Scientist: An aspartate sits on a strand near the end of our target, the oxidized purine nucleoside triphosphate hydrolase of Pelagibaculum spongiae, and a nanobody loop gathers around it.

The target sequence is MSSTSNTPGKFSVPFEDNWAPEQRASLVMMVRNDNMLLIHKKRGLGIGKILGPGGRQEPGESMEQCAKRELKEELCIDSGPLRLAGVNRFQFADGLSLEVHIYFGESFEGMPTETAEASPVWYPLGQLPYDKMWPDDEIWIPLMLQNRYFEGDWLFDHESLIDFTLRRVDETA

The starting nanobody is QVQLQESGGGLVQPGGSLRLSCAASGTFSFSPVMGWYRQAPGKERELVASISNNGNTFYAESVEGRFTISRDNVKNTLYLQMNSLKPEDTAMYYCRDFPRHSWGQGTQVTVSS

The two are predicted to dock like this:
Amino acid sequence: MSSTSNTPGKFSVPFEDNWAPEQRASLVMMVRNDNMLLIHKKRGLGIGKILGPGGRQEPGESMEQCAKRELKEELCIDSGPLRLAGVNRFQFADGLSLEVHIYFGESFEGMPTETAEASPVWYPLGQLPYDKMWPDDEIWIPLMLQNRYFEGDWLFDHESLIDFTLRRVDETA
Amino acid sequence: QVQLQESGGGLVQPGGSLRLSCAASGTFSFSPVMGWYRQAPGKERELVASISNNGNTFYAESVEGRFTISRDNVKNTLYLQMNSLKPEDTAMYYCRDFPRHSWGQGTQVTVSS
Repeated sequence: MSSTSNTPGKFSVPFEDNWAPEQRASLVMMVRNDNMLLIHKKRGLGIGKILGPGGRQEPGESMEQCAKRELKEELCIDSGPLRLAGVNRFQFADGLSLEVHIYFGESFEGMPTETAEASPVWYPLGQLPYDKMWPDDEIWIPLMLQNRYFEGDWLFDHESLIDFTLRRVDETA
Repeated sequence: QVQLQESGGGLVQPGGSLRLSCAASGTFSFSPVMGWYRQAPGKERELVASISNNGNTFYAESVEGRFTISRDNVKNTLYLQMNSLKPEDTAMYYCRDFPRHSWGQGTQVTVSS
């Protein structure tokens, strides 16, 4: 855990300049025909929840390479072009910290197939199962769907969202 | 067990203002993150604004600069101050407790001349 600023009585948000994630991961939000491809997670953090396919970076990978590898491993599909939609930083009260790169895609080859890691499920964009997803998803997914690049910081205690900041990042300078 | 009760809706002219309120029944405190949603006829529900216990906020682009979300943790009440209202803001407005999946009955906002 980073040494955080101690602004009295304000935020216990540890995302200072020297914050560094314990792990980095990619998440892929694939949309086809106005439906989003999600997974029912069978193992690990968030077991029992519905989320986008993804996982932790392996040594030597770019974050996009990680995204494509995870799609193949979890769902047996080969991704088409991906767009980096945003970056989320997560800090958990138990000390786990993650930087998650969110990719958006609209094409792939193959049939999404159940694996030991995940079961594929499709949801219409207007009927996303937010009640079964991590609570931050309701807040940032709309930005991704609007093609608005975002950066978010999220503080969790177990599965409870405790605090956050979220910003749309302006490309003009 | 927790029920959310929205109030403060009504009919206003374009450019007008309303202040919506949301209260939890009983003695329960709100969760650390709360929000307002709206649903116009024939449209999907959309997140309008969210706020944490520490006052961090986020707004949908369509309302940013016009709406202000706030919370009073002593009164256990969530507010949405709505200024410069437009016909496009016409909708049923709901408050939401993010860790819980409860919805209230909503409060109607209608913006028309």

How does the pair fit together?

Colleague: Every structure and binding effect here comes from computation, with nothing measured. Numbering each chain sequentially, that aspartate is the target's D163, which meets the binder's CDR2. The neighboring L161, F164 and L166 join helix residues I139 and L143 in a hydrophobic surface. The binder's CDR3 faces the target's acidic D131 and E138, while framework glutamates pair with the target's R148 and R168.

Scientist: What does the replacement R96G do in the binder's CDR3?

Colleague: R96 forms salt bridges with the target's D131 and E138. Removing it is predicted to be neutral. Glycine makes no lasting contact, but the binder's Y37 gains packing on target E138, and its F98 on target P135, which may compensate.

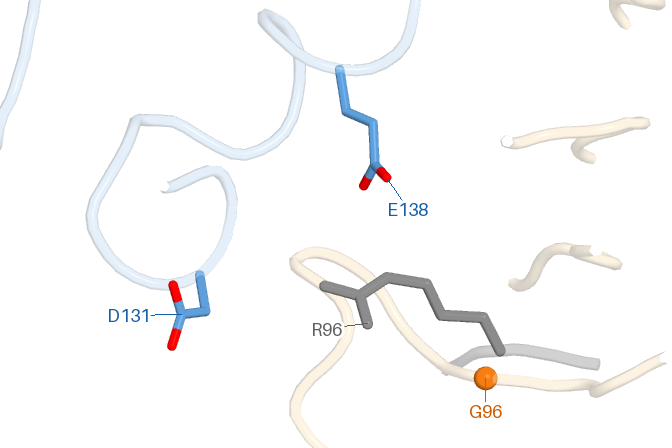
R96G beside target D131 and E138, with the old side chain gray, the new one orange and target residues blue. Dashes in these pictures mark polar contacts in a single prediction; the text counts only contacts that most of the models share.

Scientist: And N54L, in CDR2?

Colleague: N54 hydrogen-bonds to the target's D163. Predicted affinity stays about level. Leucine only grazes target K10, S12 and D163, and the binder's F58 loses target L143. However, the binder's S52 and N56 still bond to the aspartate, probably making the lost bond dispensable.

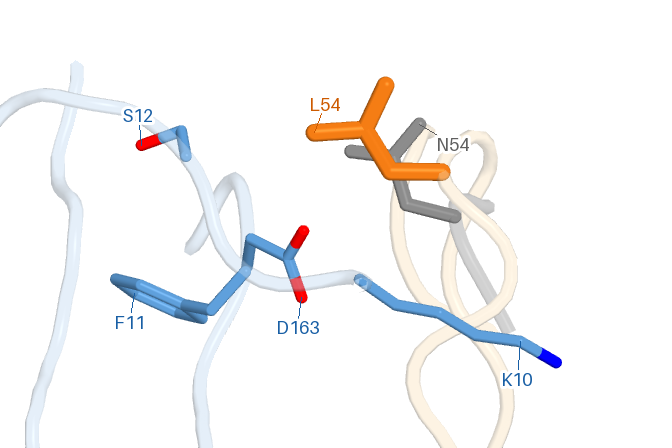
N54L with target K10, F11, S12 and D163.

Scientist: What about F58H?

Colleague: This CDR2 phenylalanine lies against the target's I139, L143, F164, L166 and R168. The mutant performs like the parent sequence in silico. Histidine keeps all but the R168 contact, suggesting that a flat ring can serve here even when more polar.

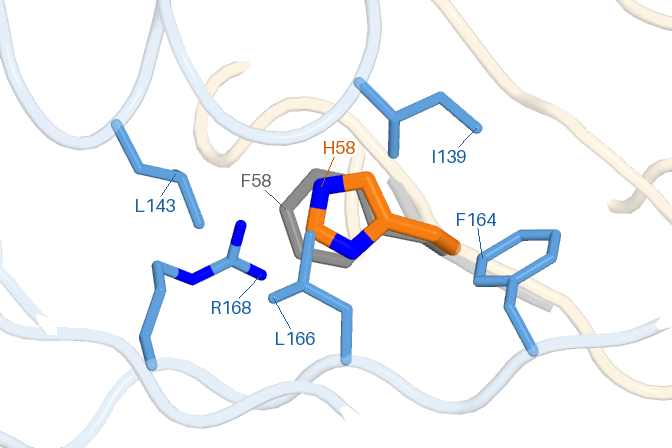
F58H among target I139, L143, F164, L166 and R168.

Scientist: Suppose we combine S52L and R96Y.

Colleague: S52 packs against and hydrogen-bonds to target D163, while R96 pairs with target D131 and E138. Together the replacements are predicted to destabilize the complex severely. No reliable binding arrangement emerges, so there are no new contacts to read. Leucine might crowd the aspartate, or tyrosine might fit poorly among the acids; their effects cannot be separated.

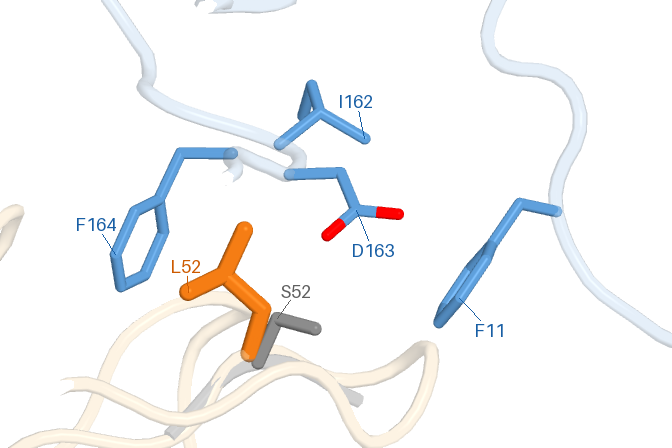
S52L, laid onto the earlier design's pose, with target F11, I162, D163 and F164.

Scientist: How about N56K with F58L?

Colleague: The binder's N56 bonds to target D163 and rests on T165, and its F58 covers the hydrophobic surface. Predicted affinity falls sharply, and the nanobody cannot be placed with confidence. Lysine may be too long despite its complementary charge, or leucine may be a poor substitute for a flat ring.

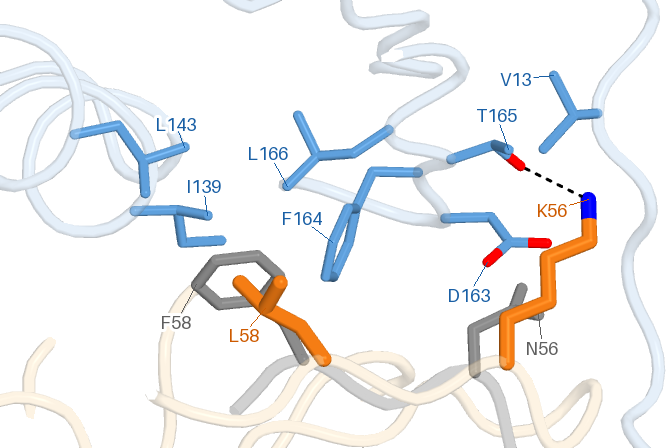
N56K and F58L with target V13, I139, L143, D163, F164, T165 and L166.

Scientist: What happens with P32R and H101R?

Colleague: P32, in CDR1, touches target I162. H101, in CDR3, packs and hydrogen-bonds with target D131. The combination is predicted to be neutral. R32 keeps the I162 contact, while R101 bonds to the target backbone at Y130 and M133 and lies against D131 and P135. Those gains may be offset by R101 approaching the target's positive K49, and by binder V33 losing target F164.

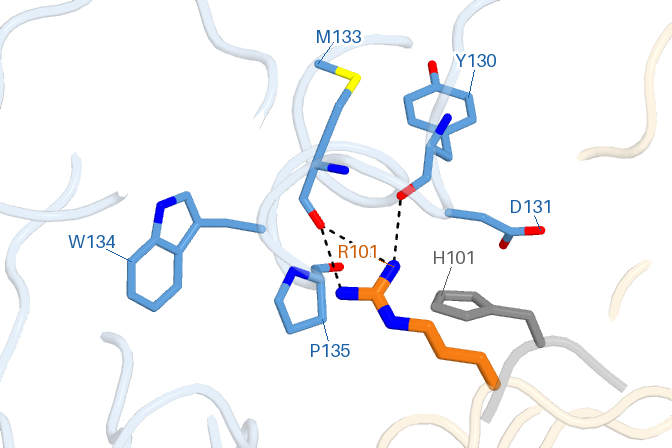
H101R with target Y130, D131, M133, W134 and P135.

Scientist: What does N56Q do by itself?

Colleague: It lengthens by a methylene the amide that meets target D163 and T165. This mutant underperforms badly in silico. Glutamine still touches T165 but loses the hydrogen bond to D163. The chemical group is unchanged, so I infer that reach and fit matter here.

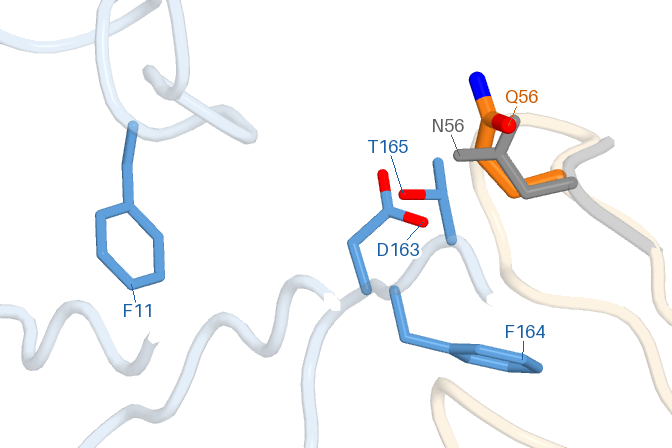
N56Q with target F11, D163, F164 and T165.

Scientist: And P32V together with S50W?

Colleague: P32 rests on target I162, and S50, in CDR2, only brushes target I139 and F164. The pair is computed to be strongly unfavorable. Tryptophan does pack against I139 and F164, and binder F98 gains target P135, but binder L47 loses I139 and V32 scarcely reaches the target strand. The large ring may displace its neighbors, although losing the proline could also be responsible.

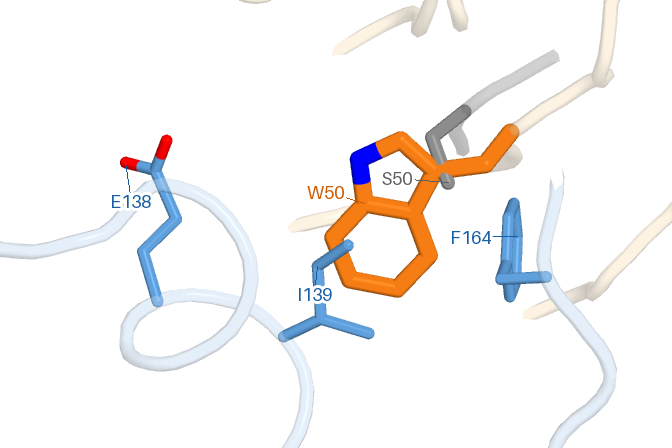
S50W with target E138, I139 and F164.

Scientist: What about H101K alone?

Colleague: The histidine, as before, packs and hydrogen-bonds with target D131. Lysine is predicted to stabilize the complex, so this mutant becomes the parent sequence. K101 stays against D131 and bonds to the target backbone at D131 and M133, while binder V33 gains target I162. A flexible amine probably suits those carbonyls and the acidic surroundings, despite target K49 nearby. Arginine made similar contacts without a net gain, but it came with P32R, so the comparison is imperfect.

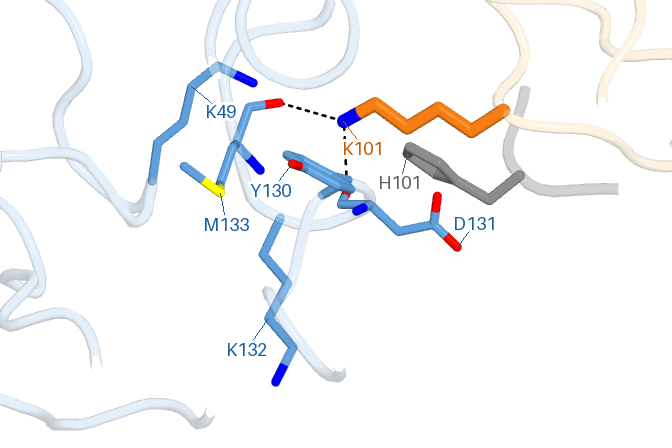
H101K with target K49, Y130, D131, K132 and M133.

Scientist: With K101 in place, how do N56S and Y59F fare?

Colleague: N56 contacts target D163 and T165, and Y59, also in CDR2, makes a backbone hydrogen bond to target R168. There is a steep fall in predicted affinity. S56 and F59 retain the hydrogen bonds, but the T165 packing disappears and binder F58 loses target I139. Serine may fill the space poorly, though these modest changes don't fully explain the drop, and Y59F may contribute.

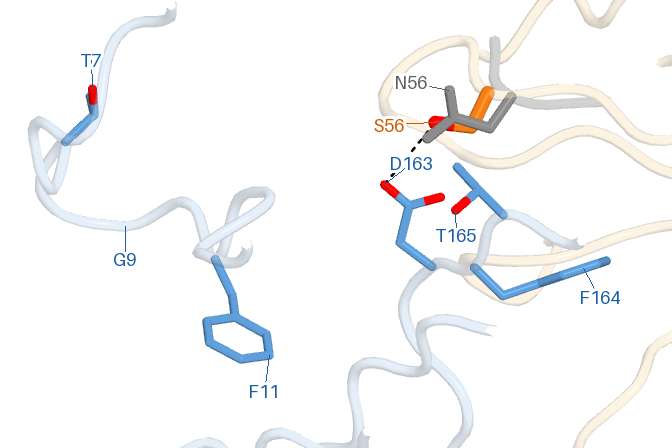
N56S with target T7, G9, F11, D163, F164 and T165.

Scientist: And serine at the other asparagine, N54S?

Colleague: N54 offers a hydrogen bond to target D163. The replacement is computed to make little difference. Serine keeps the bond, and since leucine was also tolerated without it, this position seems permissive.

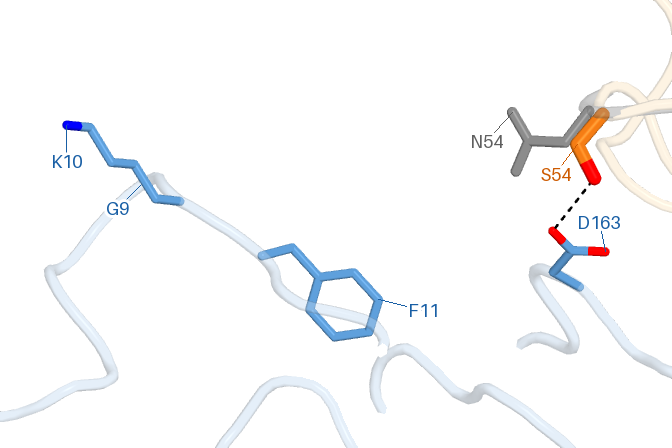
N54S with target G9, K10, F11 and D163.

Scientist: What does S52G do?

Colleague: It removes the side chain that both packs against and bonds to target D163. That is predicted to be deleterious. Glycine hardly contacts target D163 or F164, and binder F58 loses target I139. The lost contact, or a more flexible backbone, may loosen CDR2.

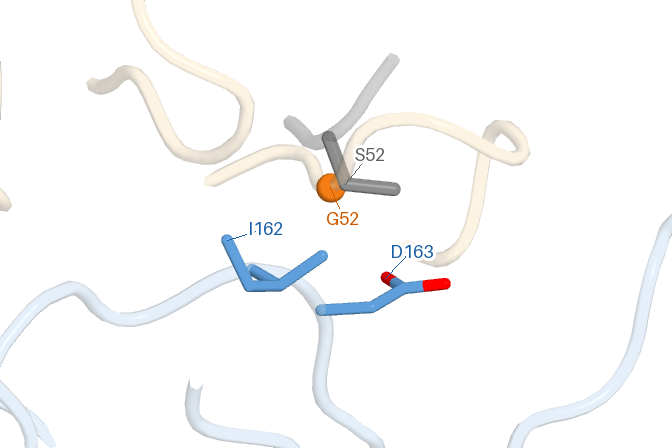
S52G with target I162 and D163.

Scientist: How about Y59E?

Colleague: Y59 engages target R168 through a backbone hydrogen bond. Predicted affinity is essentially unchanged. Glutamate preserves that bond without forming a salt bridge. Binder N56 gains a bond to the backbone of target F164, while binder V33 and F58 lose target I162 and I139, respectively. A backbone interaction plausibly depends little on the side chain.

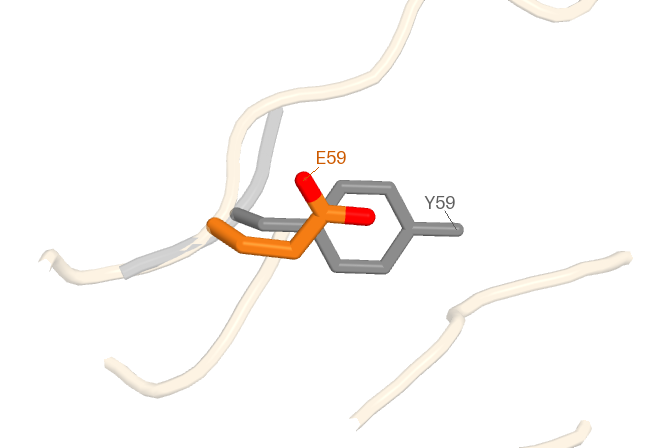
Y59E, with no target residue close enough to be drawn.

Scientist: What about F98H and P99N in CDR3?

Colleague: In the parent sequence, F98 lies against target I139, and P99 just skims target S160 and L161. The mutant outperforms it in silico and becomes the parent sequence. H98 keeps I139 and adds packing and a hydrogen bond with target E138. N99 settles against S160 and L161, bonding to the L161 backbone. Binder N54 gains packing on target D163, although binder V33, N56 and F58 lose target I162, T165 and I139, respectively. The new polar contacts probably outweigh those losses, but neither replacement can take the credit alone.

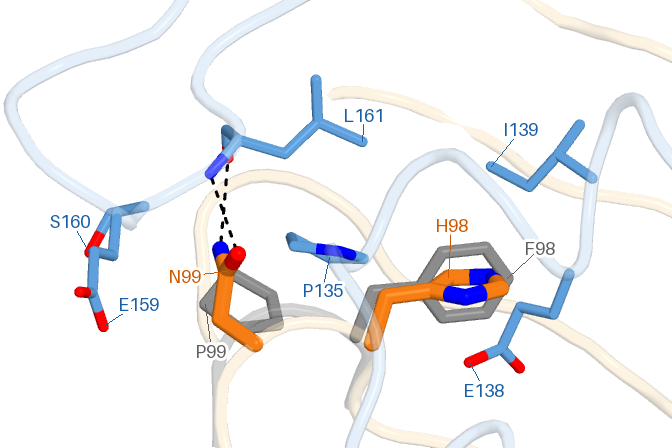
F98H and P99N with target P135, E138, I139, E159, S160 and L161.

Scientist: From there, what do S52K and N56I do?

Colleague: Both original residues hydrogen-bond to target D163, and S52 also packs against it. The pair is predicted to be highly deleterious, with no dependable docked arrangement. Isoleucine cannot supply a side-chain hydrogen bond, and lysine may be too large for serine's place, but those explanations remain guesses.

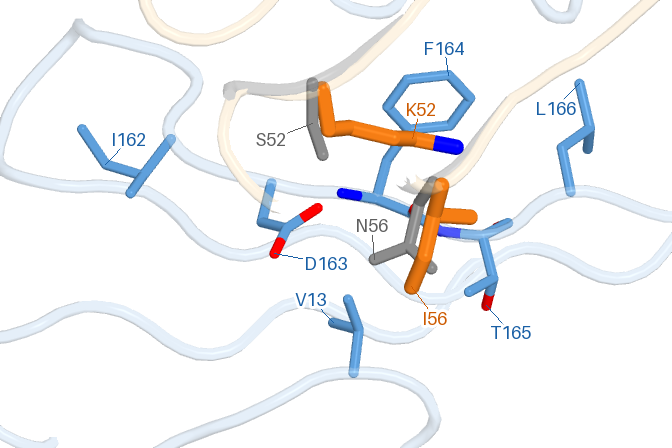
S52K and N56I, laid onto the earlier design's pose, with target V13, I162, D163, F164, T165 and L166.

Scientist: And S52P with H98Y?

Colleague: S52 bonds to and rests on target D163, while H98 bonds to target E138 and lies against E138 and I139. This mutant matches the parent sequence in silico and is not carried forward. Proline packs against target D163 and F164, and tyrosine keeps the histidine's packing. Neither retains its hydrogen bond, and binder N56 trades its D163 bond for packing on target T165. Close fit can apparently make up for individual bonds, which might explain why proline is tolerated in this pair while glycine is not.

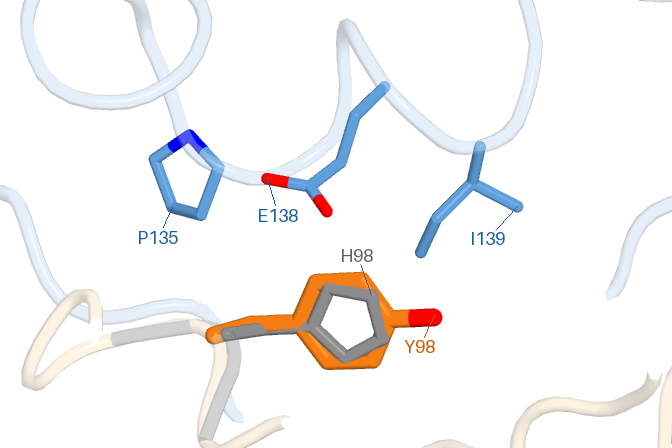
H98Y with target P135, E138 and I139.

Scientist: Which design is best overall?

Colleague: The one carrying F98H, P99N and H101K. It far outperforms the starting nanobody in silico, and its interface is predicted with confidence. In this complex, K101 forms a salt bridge with target E138 and bonds to the target backbone at Y130 and M133.

Its sequence is QVQLQESGGGLVQPGGSLRLSCAASGTFSFSPVMGWYRQAPGKERELVASISNNGNTFYAESVEGRFTISRDNVKNTLYLQMNSLKPEDTAMYYCRDHNRKSWGQGTQVTVSS

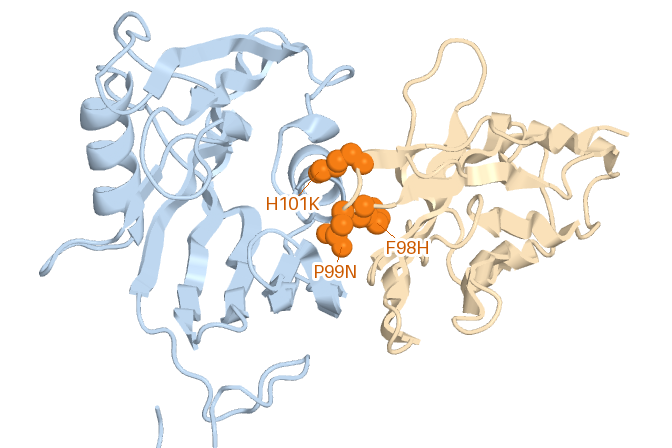
The whole final complex, with the target pale blue, the binder pale orange and side chains that differ from the start as orange spheres.

Scientist: So what does this target want from a binder?

Colleague: Around target D163, the predictions favor compact side chains: serine at binder position 52, possibly proline, and asparagine at 56, with more freedom at 54. The target's hydrophobic surface suits a flat ring at binder 58, supported by V33 and L47. Binder E61 and E64 complement target R148 and R168 throughout, though no mutant tests them.

The predicted gains come from CDR3. They favor lysine at binder 101, near the target's acids and backbone carbonyls, and histidine at 98 together with asparagine at 99, reaching target E138 and the L161 backbone. The salt bridges of binder R96 appear dispensable in the starting design.

The predictions argue against glycine at binder 52 and against replacing N56, even with glutamine. Bulky side chains at binder 50 or 52 and leucine at 58 are also suspect, although that evidence comes only from paired replacements.